Substitutions in a nanobody against a sigma-70 region 4 domain protein

The target is an RNA polymerase sigma-70 region 4 domain-containing protein from Oscillospiraceae: MTPKEYLQQYGTAMRRIRAISDHLAELRAIAENLRTEDGHRVELDAAVANLVDTERKVSAEVAKLCKLETEIACTIDRMQEPYRTLLYERYINGKTWEQVAVSMNYSYVHVVHNLHPKALKTVRDLIAFNT

The starting binder is a nanobody of 122 residues: QVQLQESGGGLVQAGGSLRLSCAASGRIDSNYLVGWFRQAPGKEREFVAAVLLRDGSAYNADSVKGRFTISRDNAKNTVSLQMNSLKPEDTAVYYCAAGRYPRSDDDEYIYWGQGTQVTVSS

Backbone model:
Amino acid sequence: MTPKEYLQQYGTAMRRIRAISDHLAELRAIAENLRTEDGHRVELDAAVANLVDTERKVSAEVAKLCKLETEIACTIDRMQEPYRTLLYERYINGKTWEQVAVSMNYSYVHVVHNLHPKALKTVRDLIAFNT
Amino acid sequence: QVQLQESGGGLVQAGGSLRLSCAASGRIDSNYLVGWFRQAPGKEREFVAAVLLRDGSAYNADSVKGRFTISRDNAKNTVSLQMNSLKPEDTAVYYCAAGRYPRSDDDEYIYWGQGTQVTVSS
Repeated sequence: MTPKEYLQQYGTAMRRIRAISDHLAELRAIAENLRTEDGHRVELDAAVANLVDTERKVSAEVAKLCKLETEIACTIDRMQEPYRTLLYERYINGKTWEQVAVSMNYSYVHVVHNLHPKALKTVRDLIAFNT
Repeated sequence: QVQLQESGGGLVQAGGSLRLSCAASGRIDSNYLVGWFRQAPGKEREFVAAVLLRDGSAYNADSVKGRFTISRDNAKNTVSLQMNSLKPEDTAVYYCAAGRYPRSDDDEYIYWGQGTQVTVSS
């Protein structure tokens, strides 16, 4: 796994967690509407059972994703500035390279051809040492 | 589509100078990042210098800092690399490359020239 692929897992995990949370909220809303509008329990019992099954399946996935996000954030926190801030802005806050350059008061070219490659080299050393 | 053509390569004595030019055909505007890369035999291609056409901001790799200067001429649709104090270690094929700013992909220049040979004799 390349250092960039390792860091990109943070954004993928965050989007996955959000998608799961949105799906669960929708299922809960459906179940609540069935309870309020229909006193008959047959369809409500099926909706509740589906929600419970969905929550069980995704609970372990969400835990793994949260652990992965924490690990990546900890790796970034071990780095020296300016690399720590650069990686945080890019991979945790999801800023574009242009936005990162503006926020850190560097030129775009300096960010993408100097700072980012040096940051990735350090990440490579950190993840290789800890595996 | 963008086509890039390098020129100015050749043989030069150590301590000498060369000026490489990259002429672009097609639509290169202020939304492009243009760079020079080099590849010596048996080595991986390495970054040399880049310039953002919008504002002329540039970065030269640490290995060539102080000796090489990248510049743009938007009116002529060209980017140049002035190479001074050349060393035998600078011997390589030099490639011009261009990518859109901001990048649609994090790390890739999209258009590449065919390369020009630079040879520095001791």

The site is mostly helical, centred on target residues Y108 to N114, with W97, E98 and K118 nearby. Binder Y59 in CDR2 lies against target V109, H113 and N114, hydrogen bonding to N114. In CDR3, binder Y101 rests on target E98 and Y108 and hydrogen bonds to E98, while binder Y109 packs and hydrogen bonds with target H113. From the framework, F47 also meets H113, and D62 forms a salt bridge with target K118.

Numbering is sequential along each chain, rather than by an antibody scheme. Every structure and change in binding here is computed, and none is measured. Each variant is built on the best design so far, the baseline, and compared with it.

The sequence containing Y59T, Y101L, R103Q and Y109S is predicted to bind much more loosely than the baseline. It has no reliable pose, so its new contacts are unknown. Three interface tyrosines go at once, along with an arginine that only grazed target Y108 and V112. The lost aromatic surface and hydrogen bonds may be responsible, but no one substitution can be blamed.

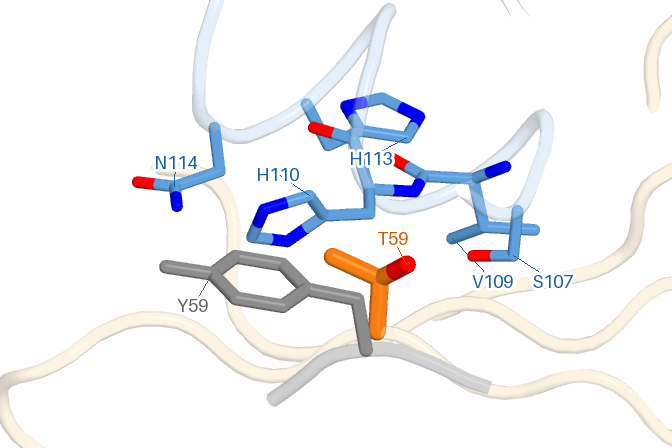
Y59T, overlaid on the earlier pose near target V109, H113 and N114, with the old side chain gray, the new one orange and target residues blue. The close-ups each come from a single predicted structure, whose polar contacts are dashed; the text follows the consensus of the predictions, so the two can differ.

Carrying L52P, Y101V, D106N and D107Q, the binder is expected to bind far worse, and again cannot be placed with confidence. Of the replaced residues, only Y101 had substantial contacts. The two aspartates brushed target K4, so neutralising them could weaken an attraction, and proline may constrain the CDR2 backbone.

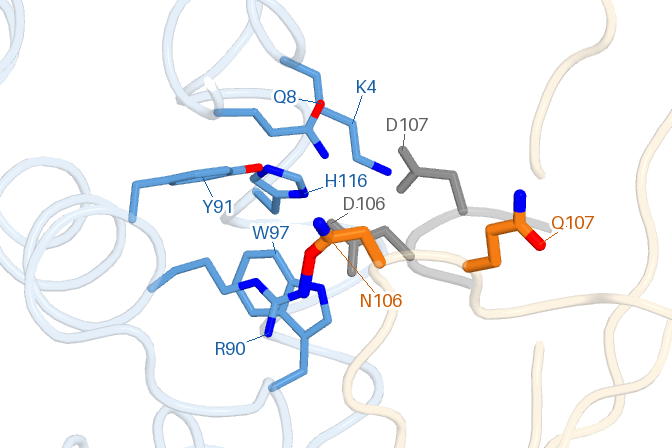
D106N and D107Q, with target K4, R90 and W97.

Predicted affinity after S57I, Y59K, D106E and Y109V stands far below that of the baseline. Binder S57 and D106 were marginal, but the two tyrosines both lay against target H113 and each made a hydrogen bond. Their loss is a plausible cause, though there is no dependable pose to check it against.

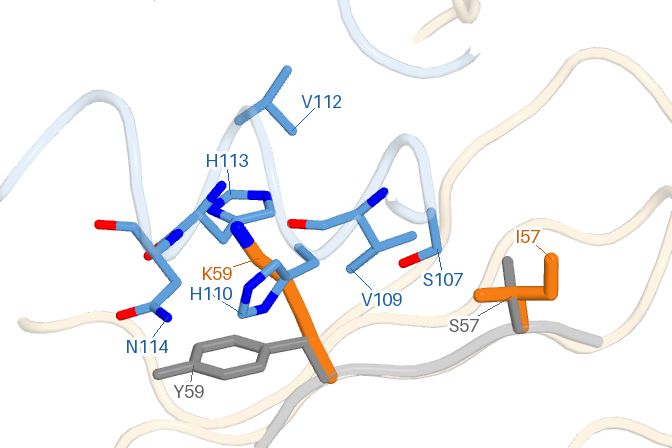
Y59K and S57I, overlaid on the earlier pose near target S107, V109, H113 and N114.

The sequence containing G99D is predicted to bind more tightly, and becomes the baseline. Neither glycine nor aspartate at this CDR3 position keeps steady contact with the target. The gains lie elsewhere: binder L33 in CDR1 now rests against target Y108, and the backbone of binder R103 hydrogen bonds to that same tyrosine. I read this as an indirect effect, perhaps because replacing a flexible glycine favors a useful loop shape.

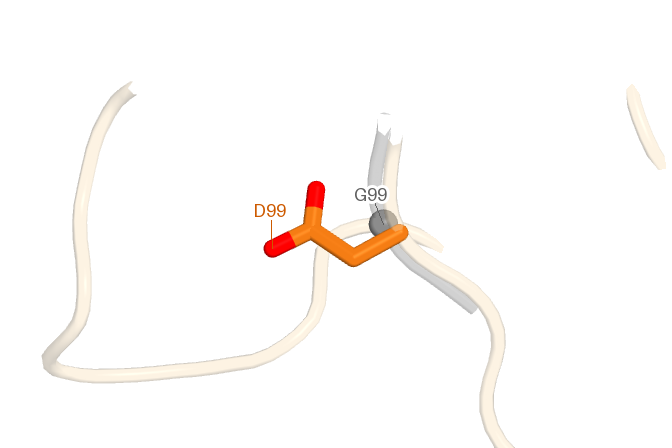
G99D, with no target residue close enough to be drawn.

With L33I, the binder is modelled as binding far worse than this baseline. Isoleucine still touches target Y108, and binder L52 and R103 gain packing against target V109 and Y108 respectively, but the R103 backbone hydrogen bond disappears. Moving the side-chain branch closer to the backbone may disturb the neighbouring loops, although the contacts hardly explain so large a drop.

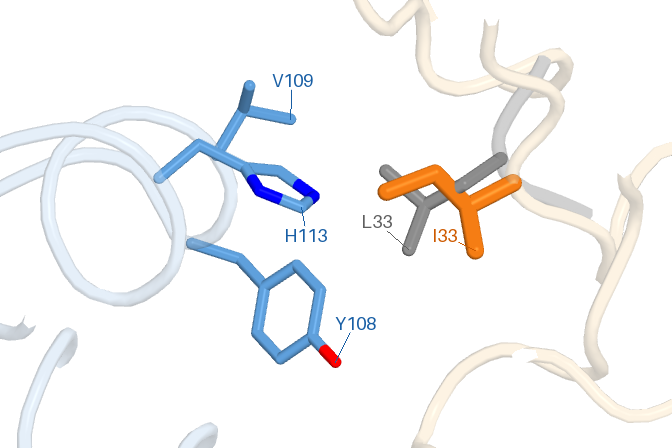
L33I, with target Y108, V109 and H113.

Computed affinity after D106I falls below that of the baseline. In this background the binder's aspartate forms a salt bridge with target K4 and a hydrogen bond with target W97. Isoleucine can do neither and only skims K4. Binder R103 gains packing against target Y108, but here the polar contacts seem to be given up for too little in return.

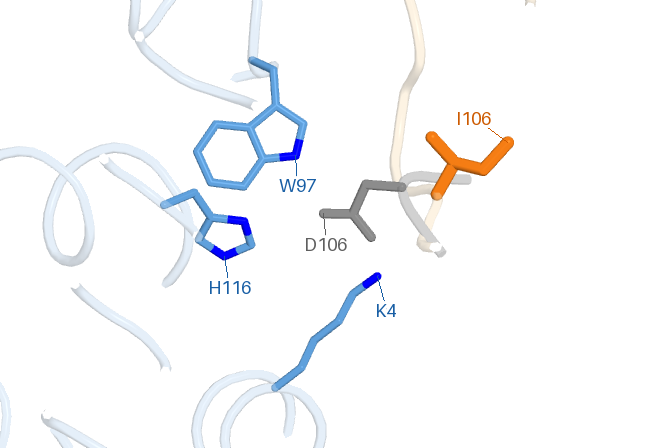
D106I, with target K4, W97 and H116.

The sequence containing L52I, Y59W, P102G and D107E is expected to bind much more loosely, and no trustworthy pose emerges. In the baseline, binder P102 lies against target Y108 and D107 pairs with target K4. Glycine could loosen CDR3, glutamate could misplace the charge, and tryptophan could crowd target H113 and N114, but these possibilities cannot be separated.

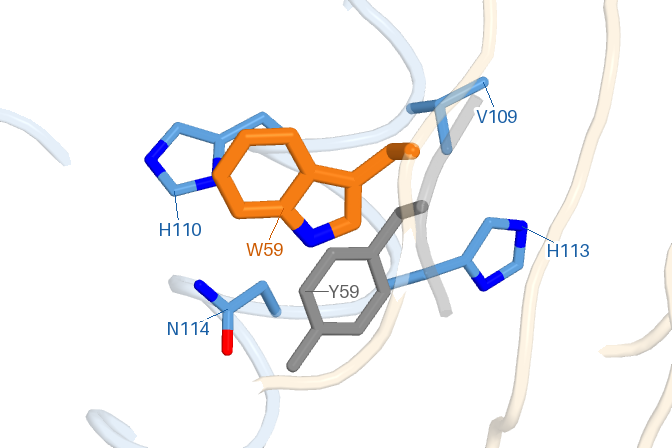
Y59W, with target V109, H110, H113 and N114.

Carrying V51W, S57N, Y101F and R103Y, the binder is predicted to bind far worse, and its placement is uncertain. The two CDR2 residues had only glanced off the target near V109, and tryptophan adds considerable bulk there. Phenylalanine lacks the hydroxyl that Y101 offered target E98, while R103Y alters the residue whose backbone held target Y108. Any of these might contribute.

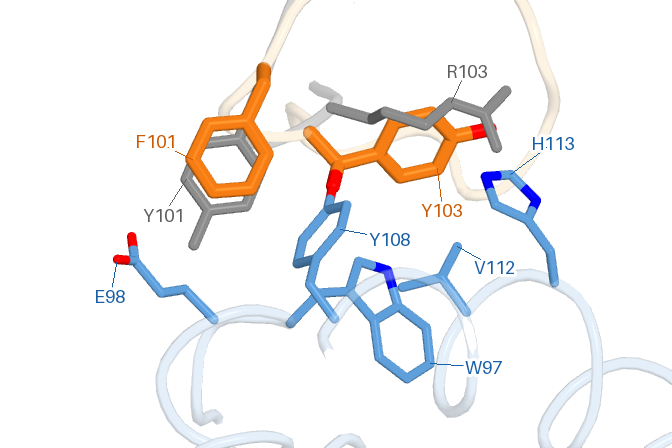
R103Y and Y101F, with target W97, E98, Y108 and V112.

Modelled affinity after P102L stands below that of the baseline. Proline sat against target Y108, whereas leucine meets it through a backbone hydrogen bond, and the one from binder R103 is lost. In effect the bond moves along by a residue while the packing goes. The proline ring probably helps shape this stretch of CDR3 around the tyrosine.

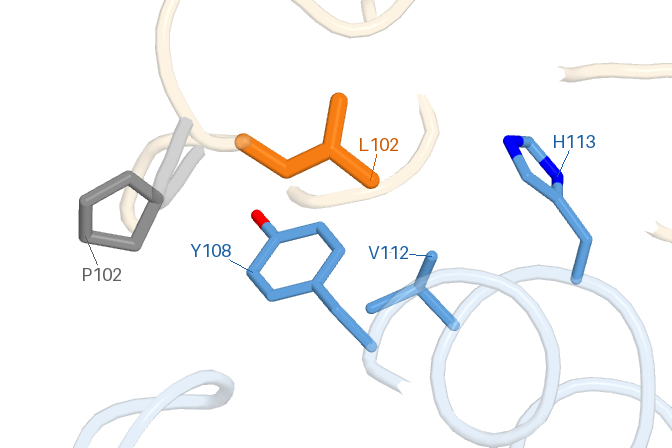
P102L, with the old binder overlaid on the new pose near target Y108, V112 and H113.

The sequence containing Y59E is predicted to bind more tightly, and is carried forward with G99D. Glutamate keeps the tyrosine's contacts with target V109, H113 and N114, including the hydrogen bond to N114, and adds both packing and a hydrogen bond with target H110. The ring is evidently dispensable. A flexible side chain ending in a carboxylate seems better suited to the histidine and asparagine donors on this helix.

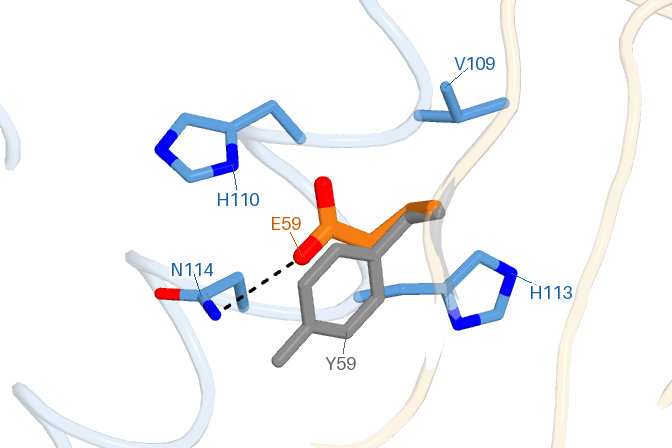
Y59E, with target V109, H110, H113 and N114.

Carrying L33I on this new baseline, the binder is again expected to bind far worse. Leucine lay against target Y108, but this time the isoleucine variant has no credible pose to compare. Glutamate at binder position 59 is not enough to accommodate the change.

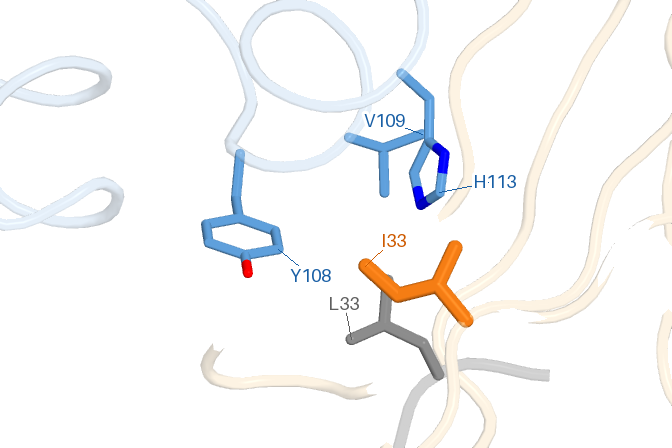
L33I, with target Y108, V109 and H113.

Predicted affinity after L33V, L52K, Y101P and P102A is lower than the baseline's, and the binder adopts a different pose. Valine at 33 meets target V109 instead of Y108. Proline at 101 still lies against target E98 and Y108 but cannot make the tyrosine's hydrogen bond, and neither K52 nor A102 holds a steady contact. Thinner packing around Y108 may matter, though the change of pose blurs the comparison.

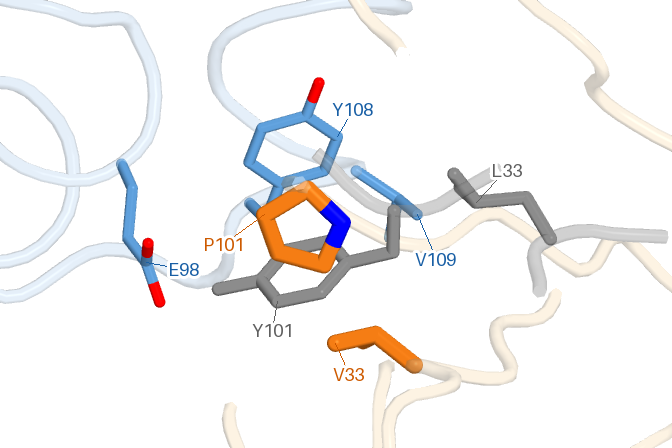
Y101P and L33V, with target E98, Y108 and V109.

The sequence containing L33F, S57T, D105E and Y109W is computed to bind much more loosely, without a convincing pose. Binder D105 had a salt bridge with target R90 and a backbone hydrogen bond to target K4. Each substitution enlarges a side chain, including those against target Y108 and H113, so crowding is a reasonable but untested explanation.

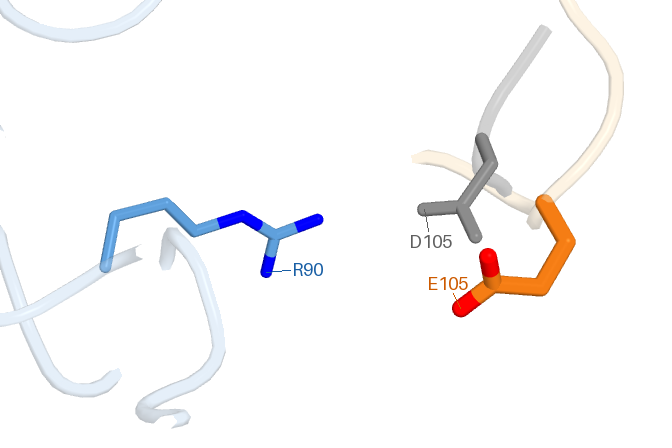
D105E, overlaid on the earlier pose beside target R90.

With R103H, the binder is predicted to bind worse than the baseline. Arginine both lay along target Y108 and hydrogen bonded to it through the backbone, while histidine makes no lasting contact. Losing a backbone bond through a side-chain change suggests that the long arginine helps hold the loop in place.

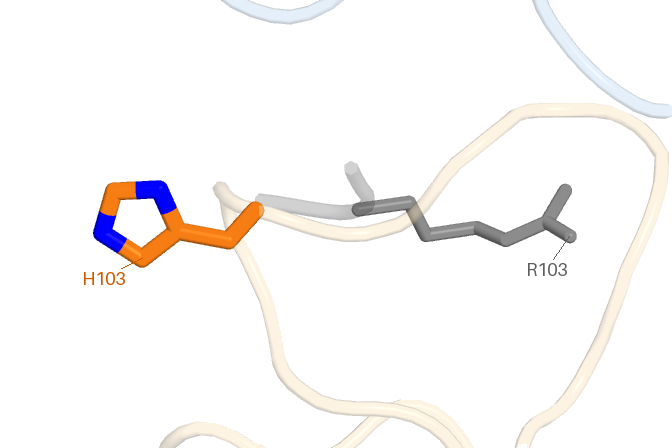
R103H, with the old binder overlaid on the new pose and no target residue close enough to be drawn.

Expected affinity after Y101D stands far below that of the baseline, and the binder cannot be reliably placed. The tyrosine covered target E98 and Y108. Aspartate offers little nonpolar surface and would bring a negative charge up to E98, so lost packing and repulsion are both likely contributors.

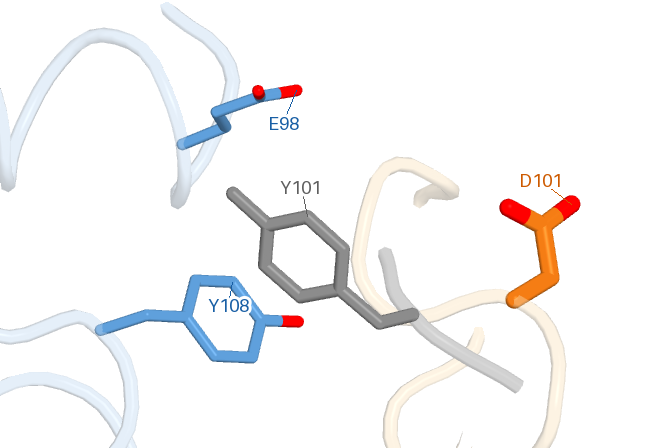
Y101D, overlaid on the earlier pose near target E98 and Y108.

The sequence containing L33V, E59D, Y101W and P102I is predicted to bind much more loosely, and its pose is unresolved. Three binder residues that touched target Y108 change shape together. Aspartate at 59 keeps the charge but may be too short to span target H110 and N114, a point this combination cannot settle.

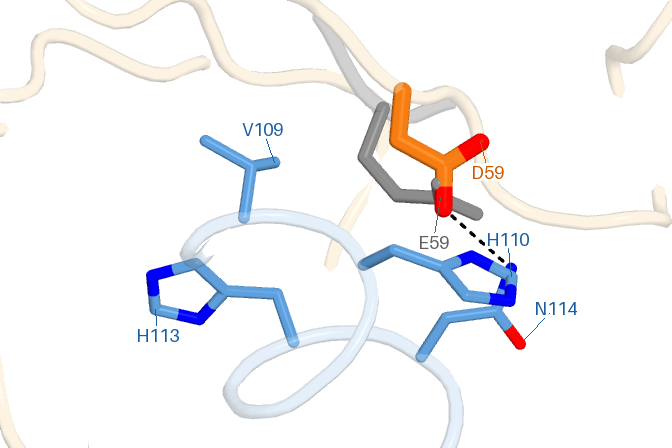
E59D, with target V109, H110, H113 and N114.

Carrying Y101F alone, the binder is modelled as binding far worse. Phenylalanine still rests on target E98 and Y108, but the hydrogen bond to E98 is gone and the pose shifts. The hydroxyl appears to help position the loop in this baseline, which need not make it essential in other surroundings.

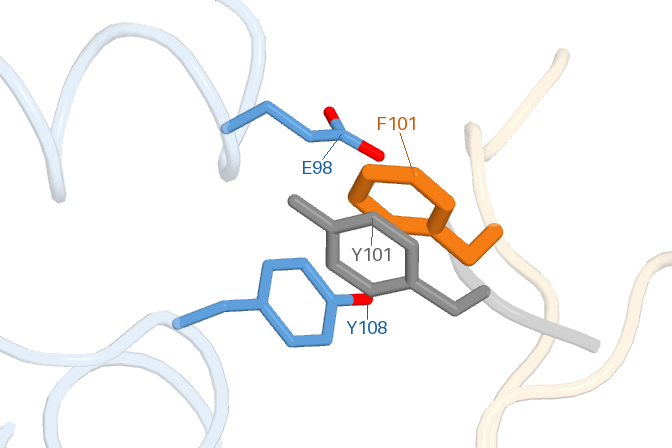
Y101F, with target E98 and Y108.

Predicted affinity after L33I, Y101L, D106I and I110T stands above that of the baseline, and all four are kept. Binder I33 touches target V109 as well as Y108. Binder L101 keeps the packing against target E98 and Y108 without the hydrogen bond, and the backbone of binder R103 now bonds to E98 instead. R103 also trades its backbone bond to Y108 for one from its side chain. Binder D106 had no steady contact in this baseline, whereas isoleucine nestles against target W97, V112 and H116, and binder D105 gains a salt bridge with target K4. Position 110 of the binder makes no steady contact before or after.

L33I and D106I were each unfavorable alone, so context seems decisive. A rearranged CDR3 may supply another partner for E98 and bring I106 to a nonpolar patch, but no single substitution can take the credit.

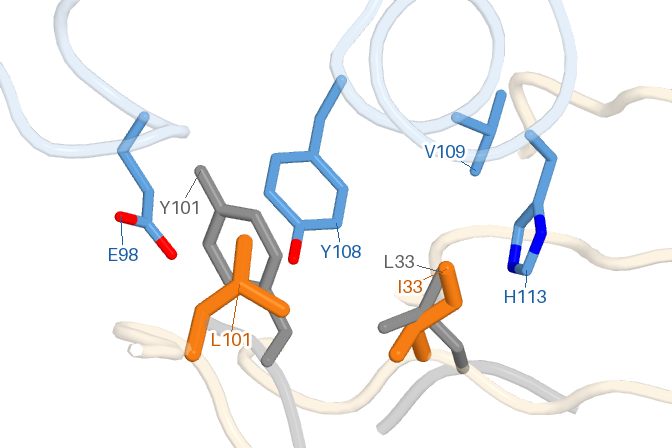
Y101L and L33I, with target E98, Y108, V109 and H113.

This variant is the best design overall, carrying L33I, Y59E, G99D, Y101L, D106I and I110T. It is predicted to bind far better than the start, with moderate confidence in its interface. Its sequence is: QVQLQESGGGLVQAGGSLRLSCAASGRIDSNYIVGWFRQAPGKEREFVAAVLLRDGSAENADSVKGRFTISRDNAKNTVSLQMNSLKPEDTAVYYCAADRLPRSDIDEYTYWGQGTQVTVSS

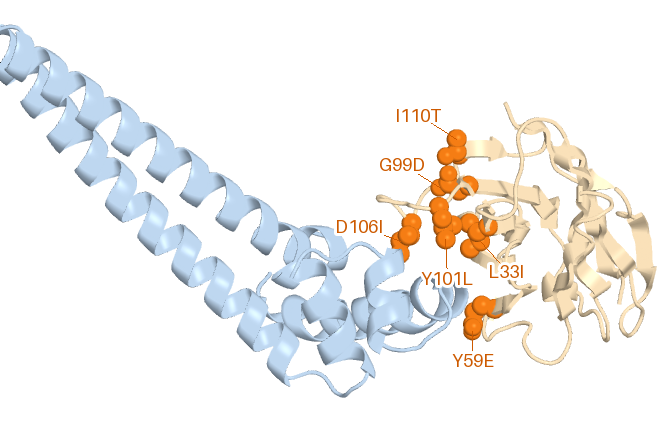
The final complex, with the target pale blue, the binder pale orange and the side chains that differ from the start as orange spheres.

The predictions favor a binder that surrounds target Y108 with nonpolar surface, here from I33, L101 and the long side chain of R103, with proline retained at 102. Target E98 favors a hydrogen-bond donor, whether the Y101 hydroxyl or the R103 backbone. Along the helix, glutamate at binder 59 suits target H110 and N114, while binder F47 and Y109 cover H113, although those two were never varied alone. Binder aspartates at 105 and 107 pair with target K4, and D62 with target K118. Aspartate is also preferred to glycine at binder 99, apparently indirectly.

The predictions disfavor an acid at binder 101, histidine at 103, leucine at 102, and losing the bond to target E98 without a replacement. Isoleucine at binder 33 and at 106, the latter reaching target W97, V112 and H116, is favored only in combination with the accompanying CDR3 substitutions, so these are best carried as a set.